The target is a THUMP domain-containing protein from an unclassified Methanosphaera.

Target sequence: MKRNNKEILIKINKTTDINEVDNLIYTVQDKIDQIDKNYYLKESESPFIYFLEYPNPNELIKKIKISDELNPLLEIIPVTCVISNSNYVLSTILKKIRHKITYNDTFNITCHNDYPYPTDKKTETELTEQIKNITKIEENNTCPNWDINLYIIGEITGINIKRKYYNQM

Starting minibinder sequence: MREEFLRELFSVKNQARQALARAENRDERREIKDRYRKEFRRVFNKFRDFLSPEDTDLFFIVYAEALRDY

The predicted pose of the binder on its target:
């Protein structure tokens, strides 16, 4: 069975200056070149979103963050890329979480629709209801155990899921 | 100035798309994208003092359409 692609999503917070966009991307590329040149940077439908192919995304991200001093306009996020289809997105989320959910877990879903697309609250609402109905866990917008982030860029959606544990008092 | 901006912008886009369509491998695509990023920056910098917010948005849309891998 073909697995979903694990990649690195590089997001630049919107700016009106293409020189800043290019400088930020060149800076990231220079940092990665010092670690390992075996990557491929892909442009997306958004001028502010890039996907980076690398064999071990999490290890690369750790090494980038150790080097410190990332520009605050940059986000570097490990993602699983799927076709932008609500059934594929839902299926992928469930495959990652459903066998690890414990009693009283909570979740949150955030859709990040980037330039030129507006934020899609309808998709957020629909996925939230589906997950609630299937998993029987509740939504928590402030301290979720499952922090689910969707980066919807045309026909590709990047999915990032962080599992958080809180004190047992 | 707006007419000249649009003419140069879409000329760069068309040249980039034609070059990328003929690329045979990822190294060649990377080189072409680097070359045309410079061309897009040159156009932006030439006209930046005259660009409305609408024209700036159009620039970024055309830039992404020209260079995207998806």
């Amino acid at each position: 069975m073909k697995r979903n692609n694990k990649e690195i999503l590089i997001k630049i917070n919107k700016t009106t200056d293409i020189n800043e966009v290019d400088n930020l991307i060149y800076t990231v590329q220079d940092k990665i070149d010092q670690i390992d040149k075996n990557y491929y940077l892909k442009e997306s439908e958004s001028p502010f979103i890039y996907f980076l192919e690398y064999p071990n995304p999490n290890e690369l991200i750790k090494k980038i963050k150790i080097s410190d001093e990332l520009n605050p306009l940059l986000e570097i996020i490990p993602v699983t890329c799927v076709i932008s289809n609500s059934n594929y997105v839902l299926s992928t989320i469930l495959k990652k979480i459903r066998h690890k959910i414990t009693y009283n877990d909570t979740f949150n879903i955030t859709c990040h629709n980037d330039y030129p697309y507006p934020t899609d609250k309808k998709t957020e609402t629909e996925l939230t209801e589906q997950i609630k109905n299937i998993t029987k866990i509740e939504e928590n917008n402030t301290c979720p155990n499952w922090d689910i982030n969707l980066y919807i860029i045309g026909e590709i959606t990047g999915i990032n899921i962080k599992r958080k544990y809180y004190n047992q008092m | 100035m707006r007419e000249e901006f649009l003419r140069e912008l879409f000329s760069v886009k068309n040249q980039a798309r034609q070059a990328l369509a003929r690329a045979e491998n990822r190294d060649e695509r990377r080189e072409i994208k680097d070359r045309y990023r410079k061309e897009f920056r040159r156009v932006f910098n030439k006209f930046r003092d005259f660009l409305s917010p609408e024209d700036t948005d159009l620039f970024f849309i055309v830039y992404a359409e020209a260079l995207r891998d998806y």

All structures here are computed, and each effect reflects a model's assessment of the interface rather than a measurement.

The first variant changes the binder by R30E + R41Y, and computed binding goes down sharply. In the starting design, R41 on the binder's second helix lies against target I18, N19 and D22, forming a salt bridge to D22 and a hydrogen bond to target Y26. Binder R30 only grazes target Q29, D33 and Y39. Tyrosine cannot keep the salt bridge, and glutamate brings a negative charge toward D33. Either could hurt, but the variant cannot be placed reliably on the target. The starting design remains the incumbent, the best design so far.

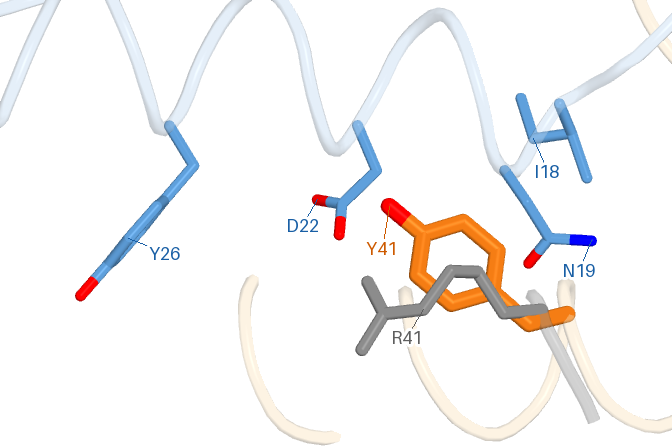
R41Y near target I18, N19, D22 and Y26, with the old side chain gray, the new one orange and target residues blue. Dashes in these pictures mark polar contacts in a single prediction; the text follows the consensus of the predictions, so the two can differ.

D57E, on the binder's third helix, is predicted to improve binding. The aspartate rests against target Y115 and hydrogen-bonds to it through the backbone, whereas the longer glutamate only brushes that ring. Elsewhere, binder R30 gains a hydrogen bond to the backbone of target Y39. The local contacts do not explain the gain, which may come from a small adjustment across the interface. This variant becomes the incumbent.

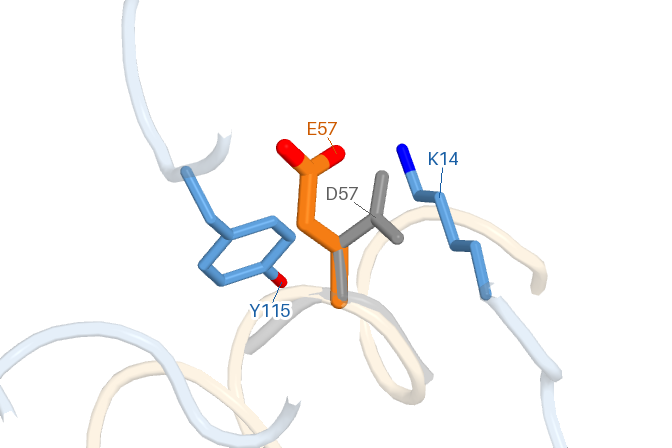
D57E beside target K14 and Y115.

With I32V + Y70R, computed binding goes up. Binder position 32 makes no lasting target contact with either side chain. The terminal Y70 lies against target S44, F51 and I156, contacts that arginine gives up. Its neighbors rearrange: binder D69 trades its hold on target K42 and E43 for contact with target Y40, and binder R68 settles against E43. Binder K33 also gains a hydrogen bond to Y40. This rearrangement may be the benefit, though neither change is tested alone. Both pass into the new incumbent.

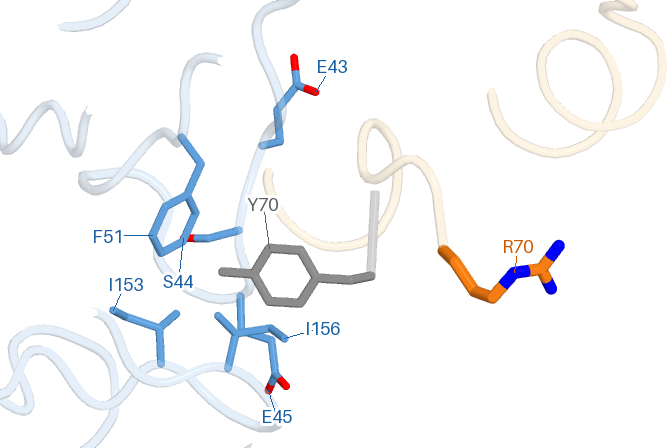
Y70R with target E43, S44, E45, F51, I153 and I156.

R37A is predicted to be severely damaging. From the second helix, binder R37 forms a salt bridge with target E43. Alanine has neither the reach nor the charge to do so, and no dependable complex emerges. Because this is a single change, the loss can be assigned to position 37, most likely to the missing charge pair. The incumbent keeps its arginine.

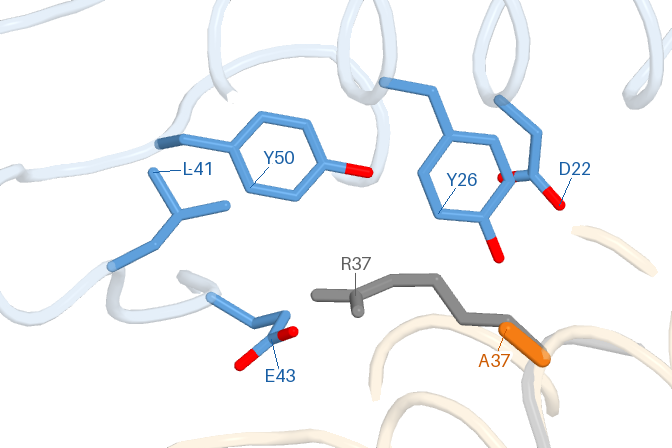
R37A laid onto the incumbent's pose, near target D22, Y26, L41, E43 and Y50.

The pair R37Y + F59M is predicted to impair binding greatly. Tyrosine removes the charge that pairs with target E43, while methionine replaces a third-helix ring resting on target I18. The binder's placement becomes uncertain. The result fits a need for arginine at 37, although a share of the loss may belong to F59M. Neither change is kept.

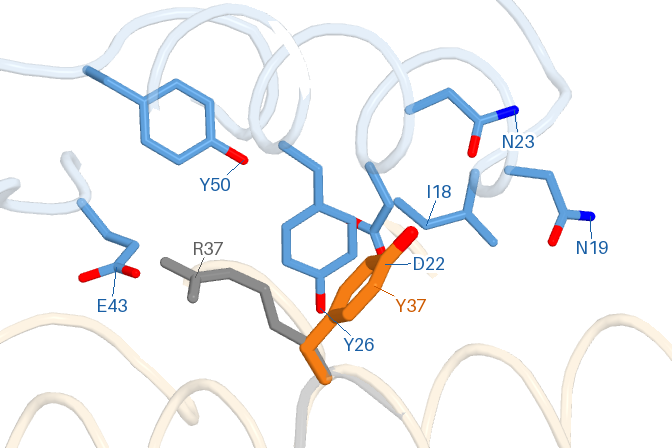
R37Y superimposed on the incumbent's pose, with target residues including D22, Y26, E43 and Y50.

For R29M + L67N, computed binding falls steeply. Binder R29 only skims target Y40, while L67, at the end of the third helix, leans on target E43. Asparagine is more polar than leucine and less favorable in a helix, so it might disturb both that contact and the following loop. Without a trustworthy model of the complex, the cause stays open. The incumbent stands.

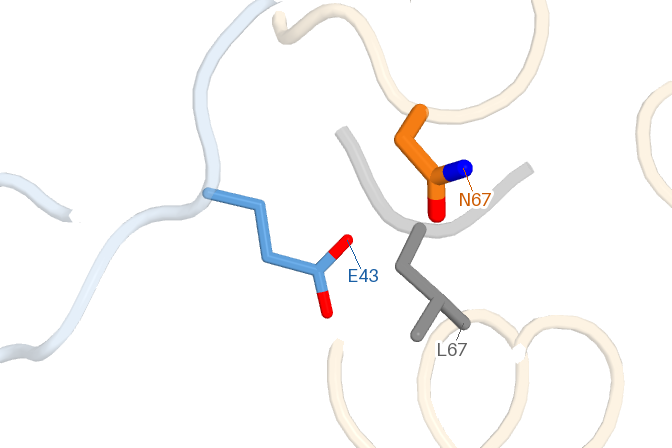
L67N next to target E43.

F60Y + A64N is predicted to be highly damaging. Binder F60 nestles among target T16, D17, I18, P47 and F48, and binder A64 also touches P47. The tyrosine instead hydrogen-bonds to the target backbone at I18 and D22 and lies against target I18, V21 and P47, while the asparagine makes only glancing contacts. An added hydroxyl may displace the ring, or the larger residue at 64 may crowd the proline. New hydrogen bonds evidently need not improve an interface, and the pair is dropped.

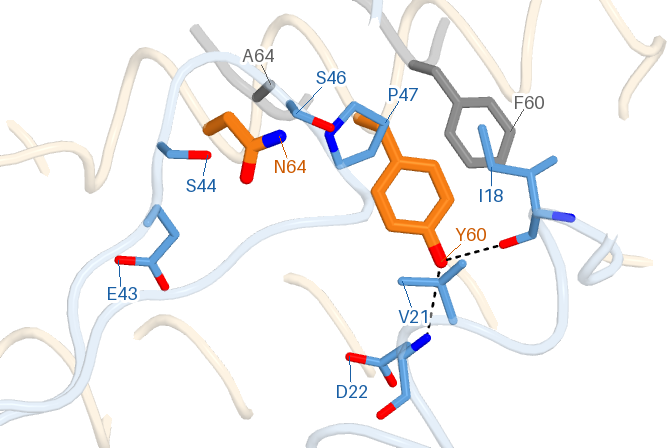
F60Y + A64N among target I18, V21, D22, E43, S44, S46 and P47.

E65Q leaves computed binding essentially unchanged. Neither glutamate nor glutamine at this third-helix position keeps contact with the target, which probably explains why removing the charge matters so little. The incumbent retains E65.

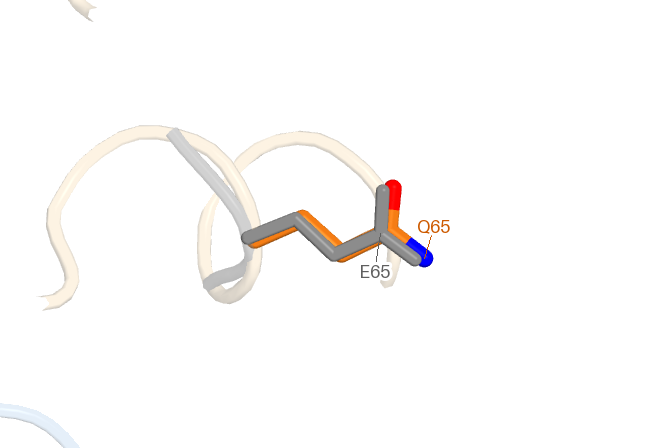
E65Q, with no target residue close enough to be drawn.

K38R + R68L sends computed binding far down. Binder position 38 has no persistent target partner before or after. R68, in the binder's terminal loop, runs along target E43, S44 and E45 and forms a salt bridge with E45; leucine retains only the S44 contact. The binder shifts, and its K33 and F44 lose contacts too. Removing a positive charge from this acidic stretch is the likelier cause, though the changes are not separated. Both are discarded.

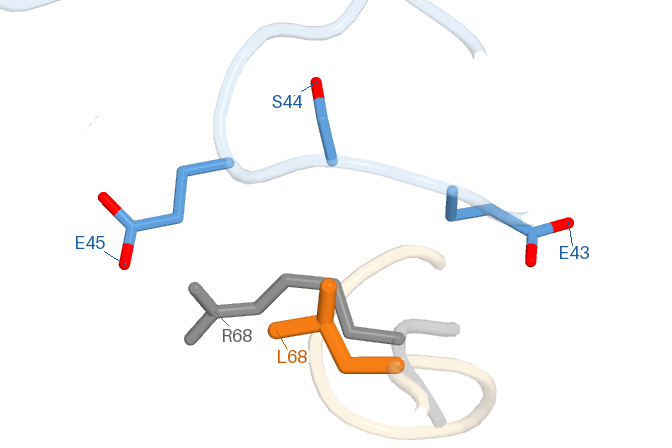
R68L alongside target E43, S44 and E45.

R41F + A64G is predicted to impair binding severely. Phenylalanine lies against target D22 and I25 but cannot reproduce arginine's salt bridge to D22 or its hydrogen bond to target Y26. Glycine removes the methyl group that touches target P47 and may loosen the helix. Binder R30 gains a salt bridge to target D33, yet binder K33 loses its hydrogen bonds to target Y40 and L41. Either change could be responsible, and the incumbent is retained.

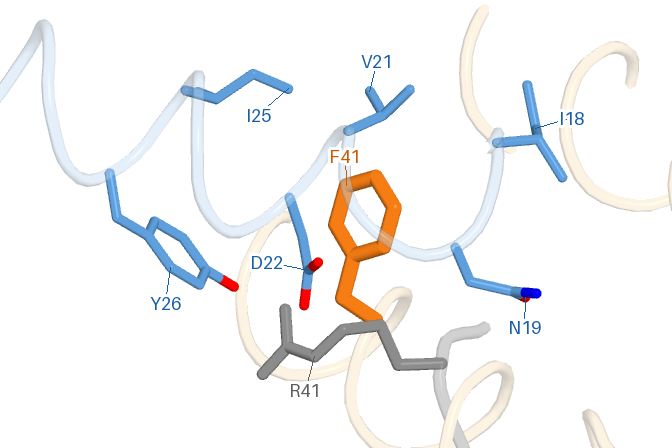
R41F near target I18, N19, V21, D22, I25 and Y26.

R48K is predicted to be tolerated, with no clear gain or loss. Binder R48 forms a salt bridge with target D17, whereas the shorter lysine finds no stable partner. This bridge therefore seems dispensable, at least while a positive side chain remains. The incumbent keeps R48.

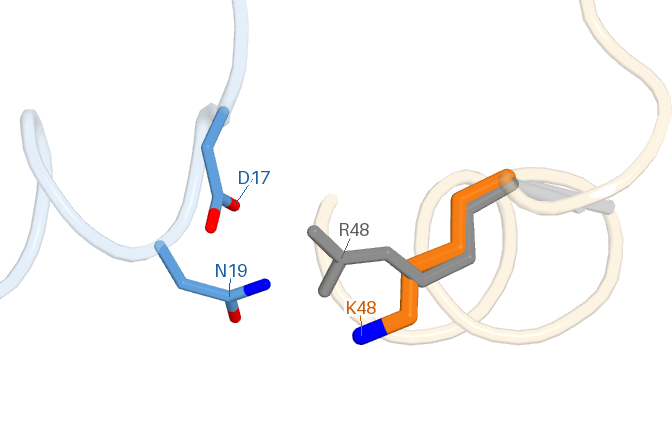
R48K beside target D17 and N19.

After I61V, computed binding stays about level. Both isoleucine and valine rest against target Y115, suggesting that the smaller branched side chain supplies enough nonpolar surface for the ring. With no advantage, the change is not carried forward.

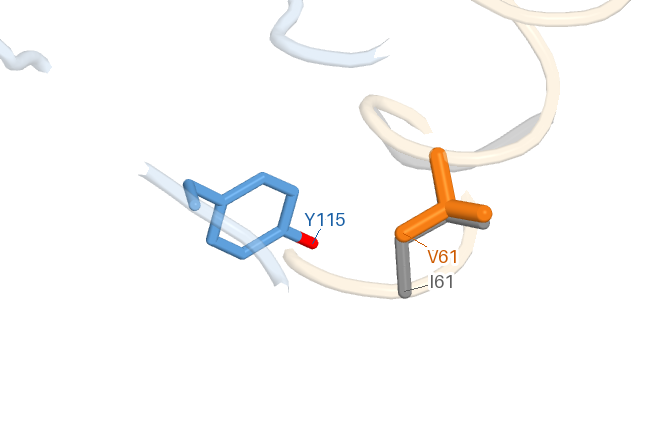
I61V against target Y115.

D69S is predicted to impair binding. Binder D69 touches and hydrogen-bonds to target Y40, although it sits near the like charge of target E43. Serine removes that potential repulsion but also gives up Y40. Hydrogen bonds from binder R30 and K33 to target Y39, Y40 and L41 disappear as well. The aspartate apparently supports a network worth more than the charge penalty, and it stays in the incumbent.

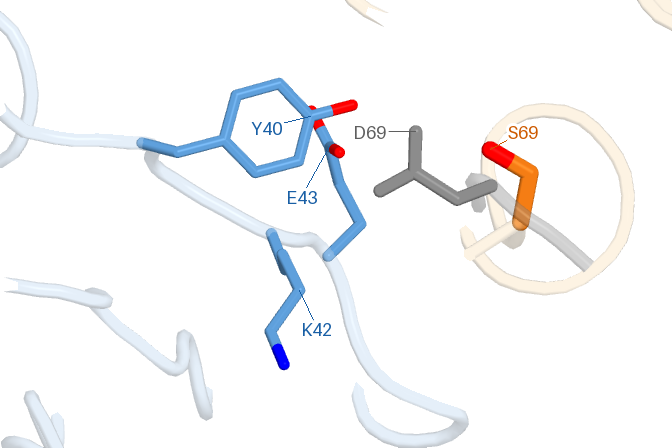
D69S with target Y40, K42 and E43.

Computed binding goes down heavily with R37Y + F60M. The variant removes the arginine paired with target E43 and puts a flexible chain in place of the ring seated among target I18, P47, F48 and their neighbors. No convincing bound arrangement results. Since losing R37 alone is already very costly, this says little about methionine at 60. The incumbent is unchanged.

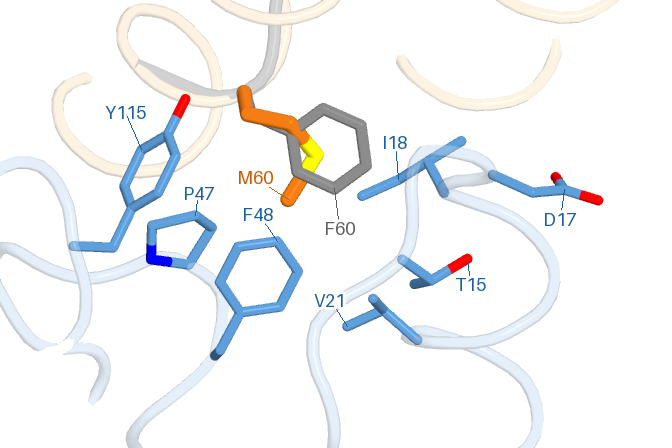
F60M overlaid on the incumbent's pose, among target T15, D17, I18, V21, P47, F48 and Y115.

F59V + E65D is predicted to be tolerated, performing much like the incumbent. Valine scarcely reaches target I18, where phenylalanine rested, and binder position 65 still has no regular partner. Elsewhere, binder R29 gains contact with target Y40 and binder R30 pairs with target D33, while binder R68 loses its bridge to target E45. These exchanges may balance out, and the ring at 59 appears dispensable in this setting. The variant is not adopted.

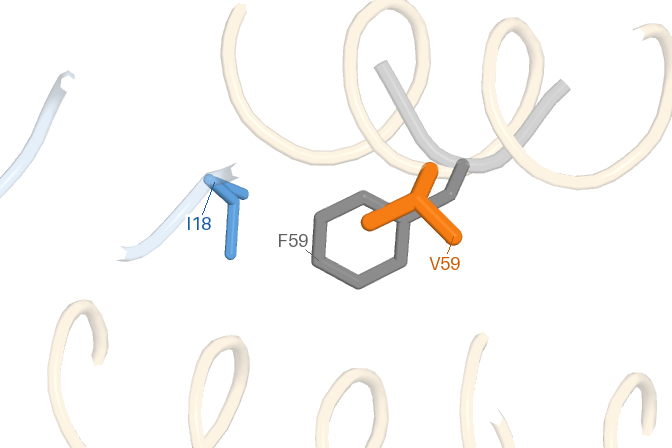
F59V next to target I18.

K33L + I61W is predicted to be very damaging. Binder K33 hydrogen-bonds to target Y40 and the backbone of target L41, and forms a salt bridge with target E43. A leucine side chain can do none of this. Tryptophan, meanwhile, may be too bulky beside target Y115, where valine sufficed. The complex is too uncertain to distinguish these explanations, and the incumbent holds.

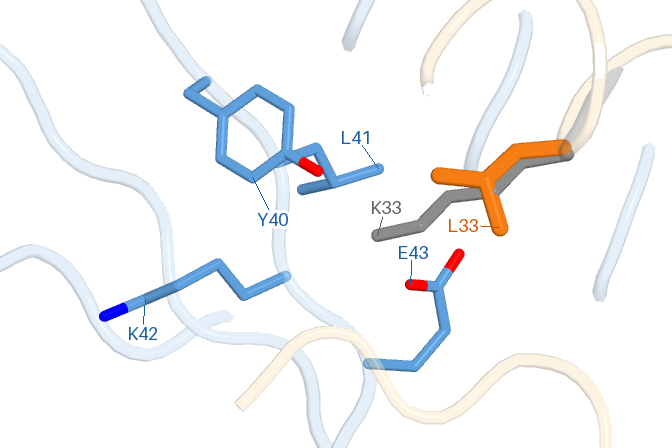
K33L placed on the incumbent's pose, beside target Y40, L41, K42 and E43.

R48Y + F59A brings a large drop in computed binding. Tyrosine exchanges the salt bridge to target D17 for contact with target N19, and alanine no longer reaches target I18. Binder K33 and F44 also lose contacts. Lysine at 48 and valine at 59 were tolerated despite weakening the same interactions, so the trouble may lie in the tyrosine's bulk, the very small alanine, or their combination. Both changes are set aside.

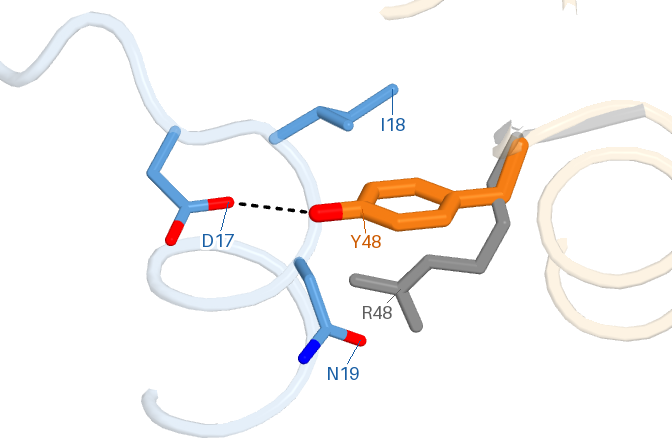
R48Y near target D17, I18 and N19, with the old binder laid onto the new pose.

F59V + R68F is predicted to impair binding strongly. Valine shortens the side chain facing target I18, phenylalanine removes the charge facing target E43 and E45, and the binder finds no well-defined position. Because F59V was tolerated alongside E65D, suspicion falls on R68F. That earlier variant also lost the E45 bridge without harm, so arginine's overall charge and polarity may matter more than one particular bond. The incumbent stays.

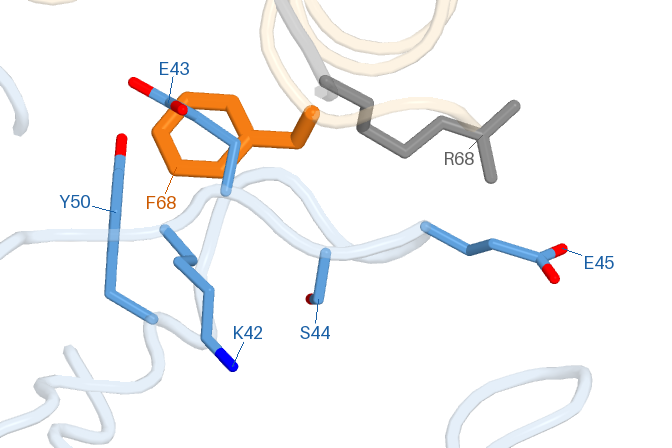
R68F mapped onto the incumbent's pose, near target K42, E43, S44, E45 and Y50.

The best design overall carries I32V + D57E + Y70R, and its computed binding is far above that of the start. Its interface is modelled with confidence, and in this model binder E57 does rest against target Y115 and make the backbone hydrogen bond, so the looser contact seen earlier is not a fixed property of glutamate.

Final sequence: MREEFLRELFSVKNQARQALARAENRDERREVKDRYRKEFRRVFNKFRDFLSPEDTELFFIVYAEALRDR

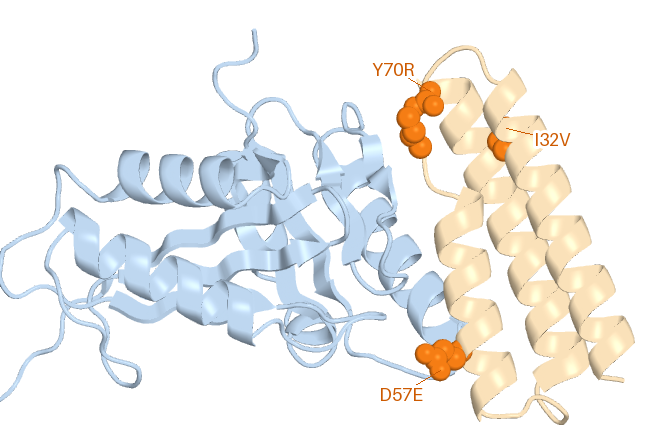
The whole final complex, with the target pale blue, the binder pale orange and the side chains changed by I32V + D57E + Y70R as orange spheres.

Against this target, the predictions favor a binder that meets acidic residues with long, positive side chains. The clearest case is binder R37 opposite target E43. Paired changes suggest the same for binder K33 at target Y40, L41 and E43, binder R41 at target D22 and Y26, and binder R68 near target E45. Every variant that puts an uncharged residue at one of these positions fares much worse. In the terminal loop, aspartate is preferred to serine at 69, facing target Y40, while the ring at 70 can be given up.

The predictions also favor keeping the third helix's nonpolar fit, with binder F60 among target I18, P47 and F48 and the small A64 against P47, although these positions are only tested in pairs. Near target Y115, glutamate is preferred to aspartate at binder 57, and either isoleucine or valine serves at 61. There is room for lysine at 48, valine at 59 and similar polar residues at 65. The changes to avoid are those that strip the central positive charges, add polar groups to the snug nonpolar patch, or relieve an apparent repulsion at the cost of a hydrogen-bond network.